# Nanobody variants against a cyanobacterial F5/8 type C domain-containing protein

The target is an F5/8 type C domain-containing protein from Cyanobacteriota.

Target sequence, possibly a single domain: MASATNWHPVAEVSQGQQQQFVDIDSVELLSQGHVRVGSYYVDSRSGTPQRSDYLTEYDCDRRRFRDVEYNGPVGSSGWLPVAPDPLNSAAMEYVCGLGRG

Starting nanobody, numbered sequentially along the chain: EVQLVESGGGLVQPGGSLRLSCAASGRTSDIGAMAWYRQAPGKGRELVAGINDFGYTDYADSVKGRFTISRDNAKNTLYLQMNSLRPEDTAVYYCAAQMNYRHGYAFGDEELFDYWGQGTLVTVSS

Backbone model:
Amino acid sequence: MASATNWHPVAEVSQGQQQQFVDIDSVELLSQGHVRVGSYYVDSRSGTPQRSDYLTEYDCDRRRFRDVEYNGPVGSSGWLPVAPDPLNSAAMEYVCGLGRG
Amino acid sequence: EVQLVESGGGLVQPGGSLRLSCAASGRTSDIGAMAWYRQAPGKGRELVAGINDFGYTDYADSVKGRFTISRDNAKNTLYLQMNSLRPEDTAVYYCAAQMNYRHGYAFGDEELFDYWGQGTLVTVSS
């Protein structure tokens, strides 16, 4: 059976009302030890889940990220550290671990 | 889109207090972080304080202990309580918002803020 989507929950905060998922099937290894991955975030604090979609590049060695897509058109950004963001850090740790294993 | 409207500025004597408000409207459920910036005459715009969706806050060194940022998500309103005001706090104060919550740990990088208010003038003078 082929599945087109393999979303993996990586972290949550606010008693599960803020959740982070990664798309394991979207992981791409890039040059310089970088990793690109699709992910989404769900915010349920309003009572209706609100979803945001990302295409993110992680620099696994320096523990930095940049979002190359965010719900469509995205302004450019430089590299930013993932800490102390608990959701983004968990996503990075997970996908960077997949690249090693 | 998001619109931000500041209020609460005015003339106050040194040592006084003011409370700024920033009302957000539009796609406010998508706002990930908010901040106050200020611009004194002849100077560049600088961060005053920021707050994100995880409760993380940061302040410019010059205002720590005197200013408090807070956010009321139910009313989509950002506040800045300014105590012990000094003449060097005189500036136009701007409300700013970031949509991508992941940028809410980089408050001093103003290019990451997607929406800006028109500003409210605070004058601290005897």

All structures and binding effects described here are computed, not measured.

Trial 1. Asp30→Ser + Tyr105→Phe changes two loops of the starting design, the first reference. Binder Asp30 in CDR1 grazes target Gln50 and Tyr70, and binder Tyr105 in CDR3 rests against target Pro84 and Asp85. In brief, predicted binding is far better, and both replacements enter the reference. Ser30 keeps only a light contact with target Gln50, while Phe105 keeps its partners and adds target Pro86. Elsewhere, binder Phe54 also reaches Pro86, binder Asn100 gains a backbone hydrogen bond with target Tyr70, and binder His103 leaves target Phe65. A less polar ring may suit the two prolines, but neither replacement can be credited alone.

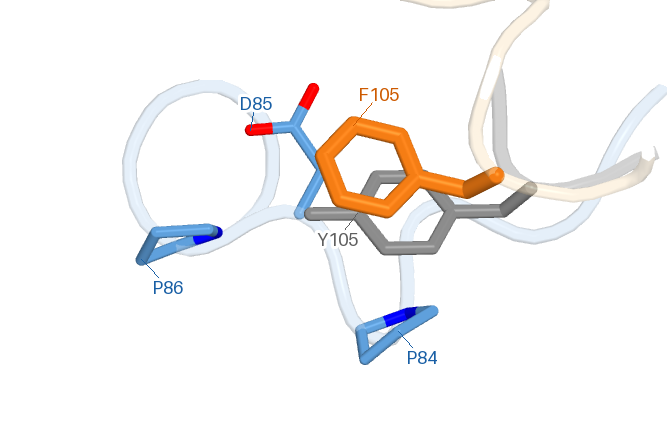
Tyr105→Phe, with the old side chain in gray, the new one in orange, and target Pro84, Asp85 and Pro86 in blue. In every panel, a dashed line is a polar contact in that particular model; some don't hold up in repeat predictions, and the text doesn't count them.

Trial 2. The replacements are Asp53→Ser + Met99→Lys. Binder Asp53 in CDR2 forms a salt bridge and a backbone hydrogen bond with target Arg45, close to the like charge of target Asp43. Binder Met99 in CDR3 has a backbone hydrogen bond with target Tyr70. After these replacements, predicted affinity is lower, and the reference stays. Both backbone bonds survive and Ser53 adds one with target Gln18, but the salt bridge goes. Binder Asn100 also loses its bond with target Tyr70, and binder Tyr101 its packing against target Asp85. The new lysine may unsettle these CDR3 neighbors, though the two replacements cannot be separated here.

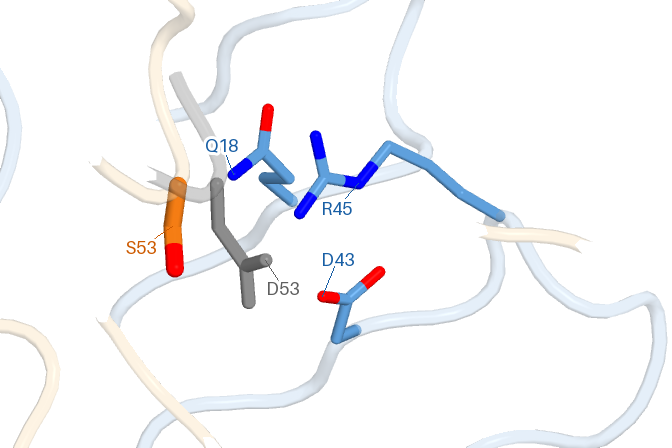
Asp53→Ser beside target Gln18, Asp43 and Arg45.

Trial 3. Asn100→Met replaces a CDR3 residue that hydrogen-bonds to target Asp67 and meets target Tyr70 through packing and a backbone bond. Swapped into the reference, methionine severely impairs predicted binding and is not kept. The variant cannot be placed reliably on the target. Methionine's side chain cannot donate a hydrogen bond to the aspartate, which probably contributes.

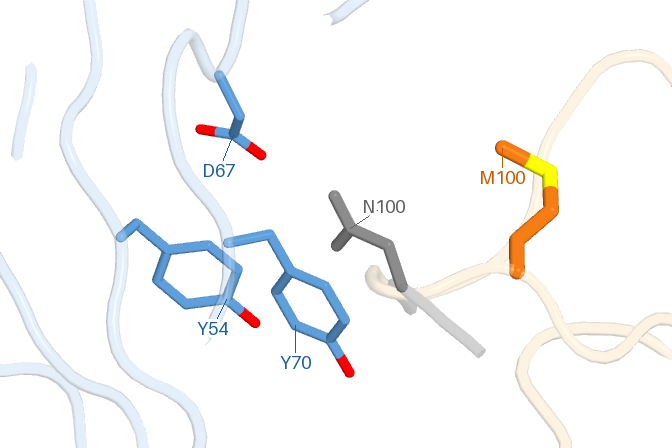
Asn100→Met with target Tyr54, Asp67 and Tyr70.

Trial 4. Phe54→Asp changes the CDR2 ring that lies against target Val13, Gln18, Pro86 and Leu87. Summed up, the prediction is far worse, so the reference holds. No dependable binding arrangement emerges. The likely reason is that aspartate takes away a broad nonpolar surface and puts a charge on a mostly hydrophobic patch, where shedding its water is costly.

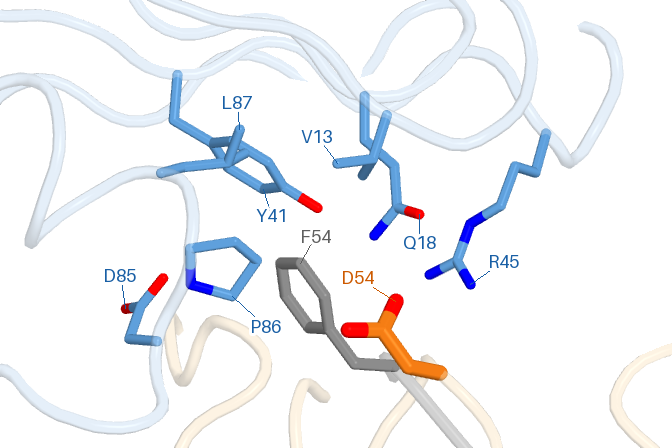
Phe54→Asp overlaid on the reference pose, near target Val13, Gln18, Pro86 and Leu87.

Trial 5. Tyr56→Phe + His103→Gln alters a CDR2 residue resting on target Pro84 and a CDR3 residue resting on target Leu80, respectively. With both in place, computed affinity is much lower, and neither is kept. Phe56 still meets the proline, but Gln103 only brushes target Phe65, Asp67 and Leu80, and binder Asn100 loses its backbone bond with target Tyr70. Losing the histidine ring may loosen CDR3, although a cost from the missing tyrosine hydroxyl cannot be excluded.

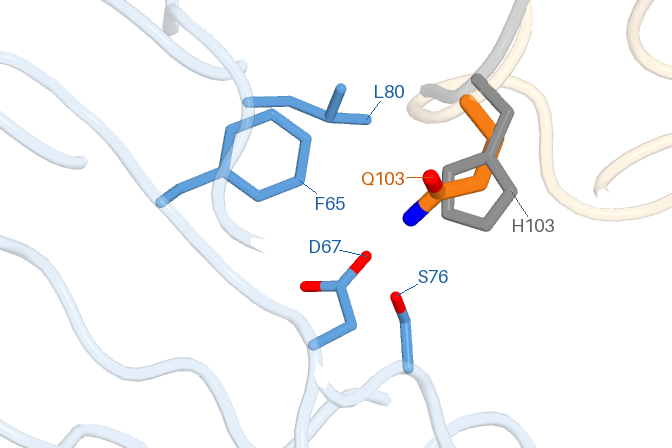
His103→Gln with target Phe65, Asp67, Ser76 and Leu80.

Trial 6. Tyr101→Met + Leu112→Gly makes two changes in CDR3. Binder Tyr101 sits against target Tyr41 and Asp85 and hydrogen-bonds to the latter, while binder Leu112 contacts target Leu80. Introduced into the reference, the pair sharply weakens modelled binding and is dropped. The complex is too uncertain for new contacts to be read. Methionine lacks the ring and hydroxyl, and glycine removes a nonpolar side chain while freeing the backbone, so either could be responsible.

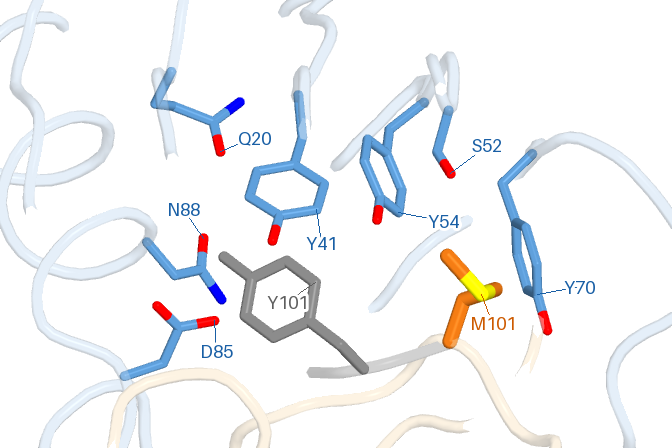
Tyr101→Met among target residues including Gln20, Tyr41, Tyr54 and Asp85.

Trial 7. Arg102→Asn changes a CDR3 residue that forms a salt bridge with target Asp67, hydrogen-bonds to target Gln20 and Thr56, and lies along target Tyr54, Phe65 and Asn88. The computed verdict is far worse, and arginine stays. The binder shifts, leaving Asn102 against target Tyr70. Binder Phe54 and Tyr56 pick up target Asp85, but binder Asp53 loses its backbone bond with target Arg45. Short, neutral asparagine probably cannot reach the partners that arginine ties together.

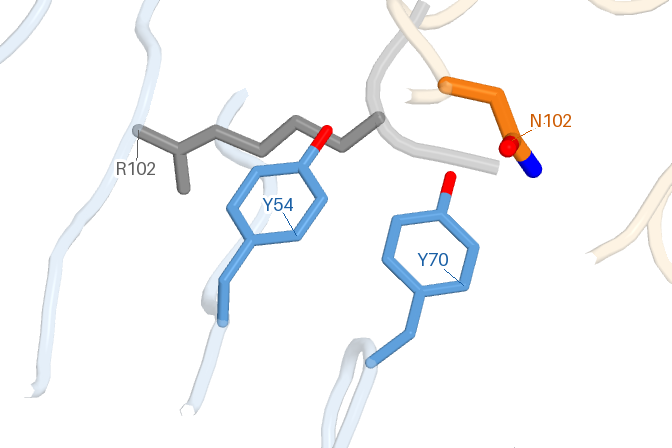
Arg102→Asn near target Tyr54 and Tyr70, with the reference binder overlaid on the variant's pose.

Trial 8. The replacements are Tyr56→Ala + Asn100→Asp. Binder Tyr56 covers target Pro84, and binder Asn100 bonds with target Asp67 and Tyr70. After the change, expected affinity is far lower, and the reference is unchanged. No trustworthy pose is found. An aspartate at 100 would plausibly repel target Asp67, while alanine offers the proline little surface. Their shares of the loss are unknown.

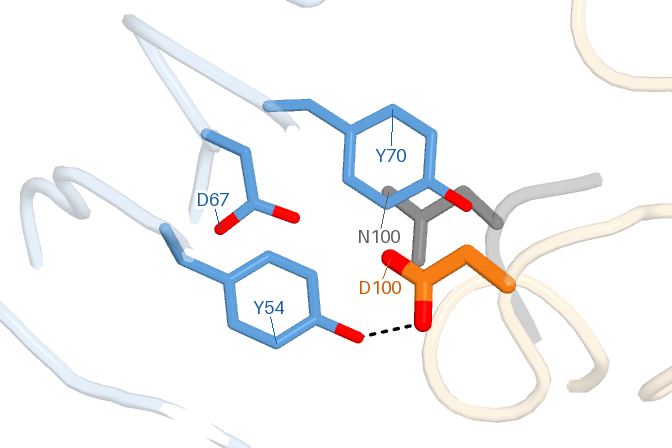
Asn100→Asp beside target Tyr54, Asp67 and Tyr70.

Trial 9. Ser29→Phe replaces a CDR1 residue that touches and hydrogen-bonds to target Gln50. Placed in the reference, phenylalanine greatly reduces predicted binding and is not carried forward. Phe29 still lies against the glutamine but makes no hydrogen bond, and binder Phe54 gains contact with target Asp85. A small polar side chain may suit this spot better, though these modest changes do not fully explain so large a drop.

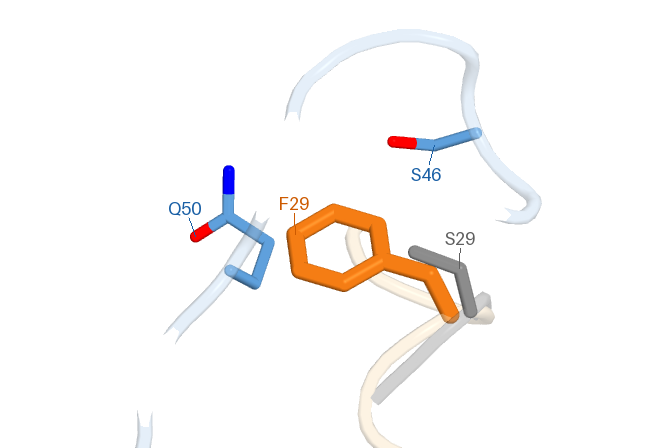
Ser29→Phe near target Ser46 and Gln50, with the reference binder overlaid on the variant's pose.

Trial 10. Ser29→Phe + Asp53→Ser changes both the serine bonded to target Gln50 and the aspartate paired with target Arg45. In a word, the prediction is worse, and the reference stands. Phe29 contacts the glutamine without a hydrogen bond, and Ser53 keeps only the backbone bond with the arginine. The loss is smaller than with Ser29→Phe alone, so the salt bridge appears dispensable in this setting. Relief of the repulsion from target Asp43 may compensate for it.

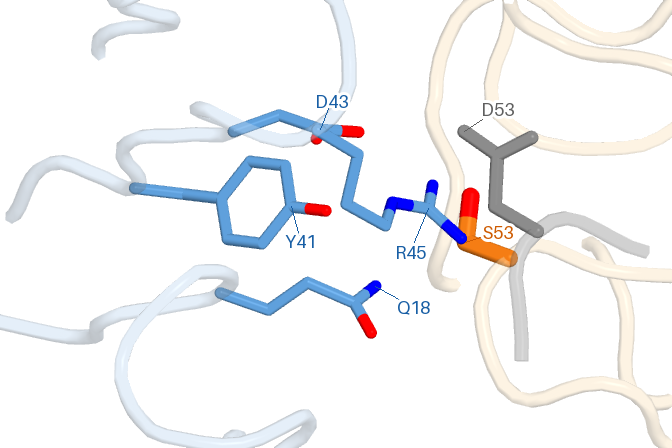
Asp53→Ser with target Gln18, Tyr41, Asp43 and Arg45.

Trial 11. Phe54→Tyr + His103→Gln adds a hydroxyl to the ring on target Val13, Gln18, Pro86 and Leu87, and replaces the histidine on target Leu80. Afterward, modelled affinity is much lower, and both replacements are discarded. The binder's position is uncertain. The hydroxyl may be hard to bury in the hydrophobic patch, but His103→Gln also accompanies the large loss in trial 5, so tyrosine cannot be singled out.

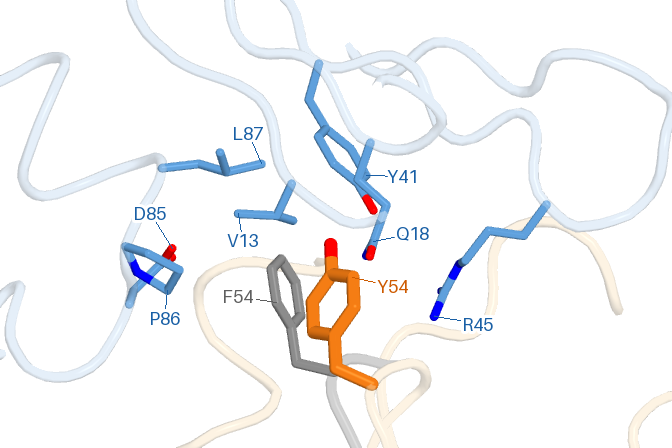
Phe54→Tyr overlaid on the reference pose, near target Val13, Gln18, Pro86 and Leu87.

Trial 12. Asn100→Tyr + Arg102→Leu replaces the two CDR3 residues that engage target Asp67, one by a hydrogen bond and the other by a salt bridge. Swapped into the reference, the pair strongly impairs computed binding and is not kept. The binder adopts a different pose, with Tyr100 against target Pro84 and Leu102 lacking any lasting contact. Removing both polar partners of the aspartate probably takes away what holds CDR3 in place.

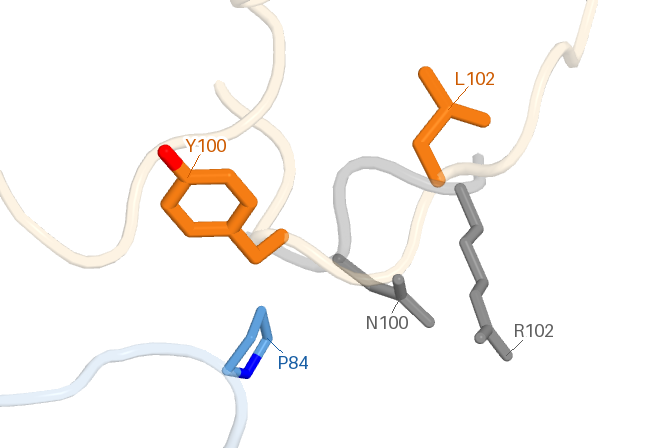
Asn100→Tyr + Arg102→Leu and target Pro84, with the reference binder overlaid on the variant's pose.

Trial 13. Phe54→Asn puts a neutral amide where the CDR2 ring meets target Val13, Gln18, Pro86 and Leu87. Put briefly, predicted binding is far worse, and phenylalanine remains. The variant has no well-defined placement. Since asparagine fares like aspartate in trial 4, charge alone is an unlikely explanation, and the missing nonpolar ring is the more probable common cause.

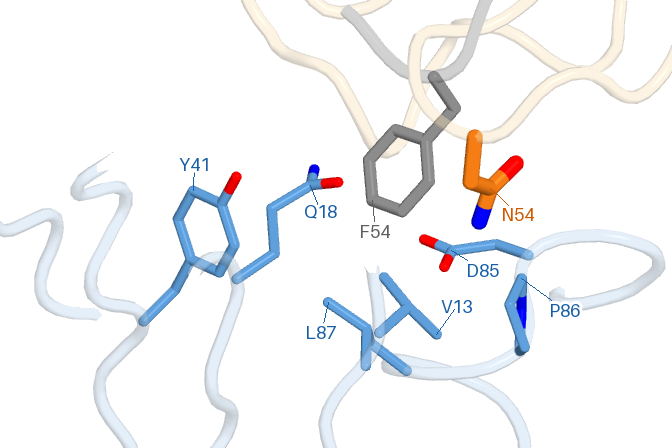
Phe54→Asn among target residues including Val13, Gln18, Pro86 and Leu87.

Trial 14. Tyr101→Asp replaces the CDR3 ring that leans on target Tyr41 and hydrogen-bonds to target Asp85. After this replacement, predicted affinity is far lower, and the reference holds. No reliable complex is obtained. Aspartate probably forfeits the aromatic packing while bringing a negative charge near the target's own aspartate.

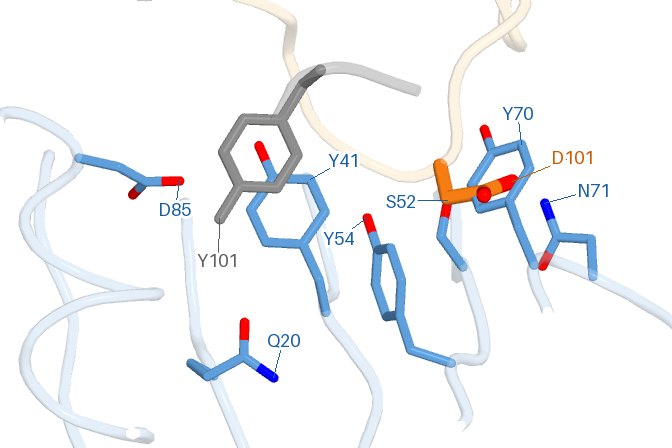
Tyr101→Asp overlaid on the reference pose, near target Gln20, Tyr41, Tyr54 and Asp85.

Trial 15. Phe54→Thr exchanges the ring on target Val13, Gln18, Pro86 and Leu87 for a small branched side chain. Built into the reference, threonine greatly weakens expected binding and is dropped. The pose is again unresolved. Threonine's single methyl group is probably too little to cover the patch that a phenyl ring spans.

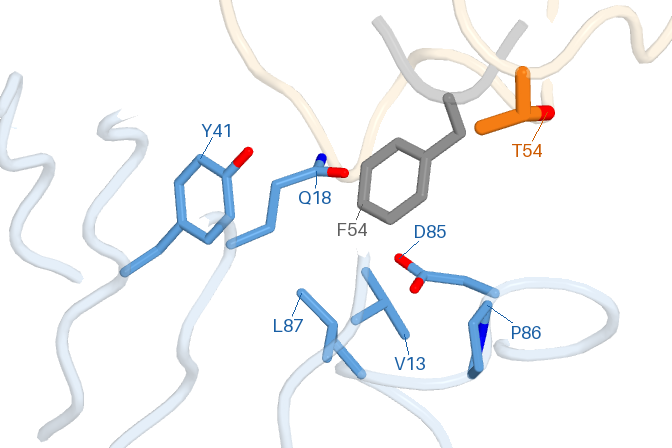
Phe54→Thr among target residues including Val13, Gln18, Pro86 and Leu87.

Trial 16. Arg102→Lys changes the basic residue that pairs with target Asp67 and hydrogen-bonds to target Gln20 and Thr56. In short, the prediction is far worse, and the reference keeps arginine. The variant yields no convincing pose. Positive charge alone appears insufficient: arginine's flat guanidinium group reaches farther than lysine's amine and can bond to several partners while lying against aromatic rings.

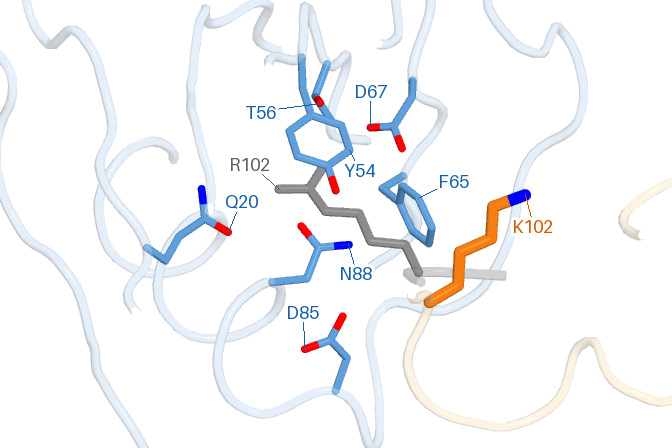
Arg102→Lys overlaid on the reference pose, near target Gln20, Tyr54, Thr56, Phe65 and Asp67.

Trial 17. Gln98→Ala shortens a residue near the start of CDR3 that has no persistent contact with the target. After the replacement, predicted affinity is higher, and the variant becomes the reference. Ala98 has no persistent contact either, and binder Ser29 stops packing against target Gln50. The contacts do not explain the gain, although an indirect effect on loop shape is possible.

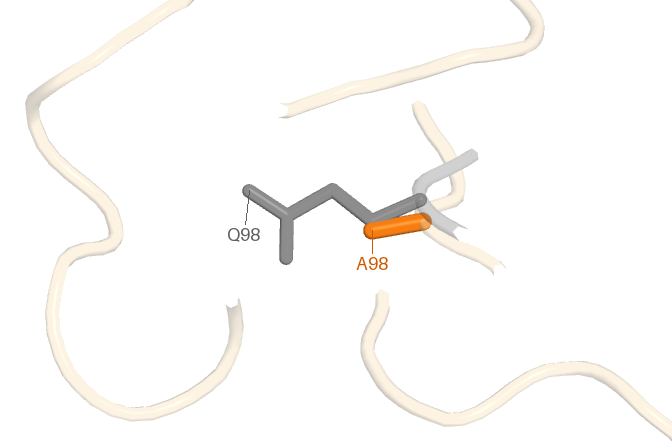
Gln98→Ala, with no target residue near enough to be drawn.

The best design overall carries Asp30→Ser + Gln98→Ala + Tyr105→Phe. It is predicted to bind far better than the start, and its interface is modelled with confidence.

Final sequence: EVQLVESGGGLVQPGGSLRLSCAASGRTSSIGAMAWYRQAPGKGRELVAGINDFGYTDYADSVKGRFTISRDNAKNTLYLQMNSLRPEDTAVYYCAAAMNYRHGFAFGDEELFDYWGQGTLVTVSS

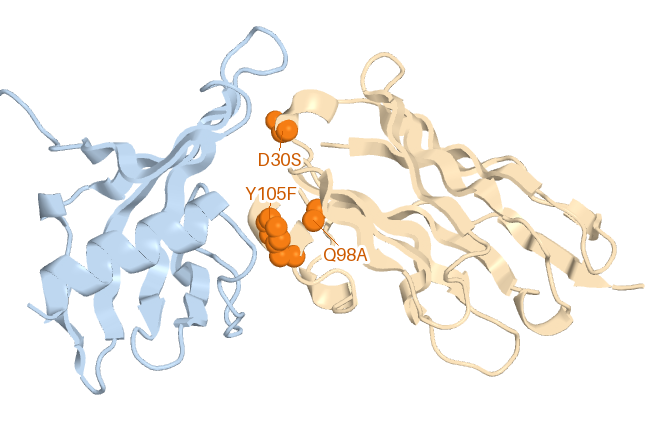
The whole final complex, with the target in pale blue, the binder in pale orange, and side chains that differ from the start as orange spheres.

The predictions favor an interface carried by binder position 54 in CDR2 and positions 100 to 102 in CDR3. Position 54 prefers phenylalanine on the hydrophobic patch of target Val13, Pro86 and Leu87. Position 100 prefers asparagine, a compact hydrogen-bond donor for target Asp67. Position 101 prefers tyrosine, which packs against target Tyr41 and bonds to target Asp85. Position 102 calls for arginine specifically, linking target Asp67 and Thr56 alongside target Tyr54 and Phe65.

Around this core, the predictions favor alanine at binder position 98 and, tested only as a pair, serine at 30 with phenylalanine at 105. Binder Tyr56, Met99, His103 and Leu112 are reasonable to keep, though none is changed alone, and the evidence on binder Asp53 is mixed. The changes to avoid are small polar residues at 54, methionine at 100, asparagine or even lysine at 102, a bulky ring at 29, and acidic side chains facing target Asp85 or, less certainly, target Asp67.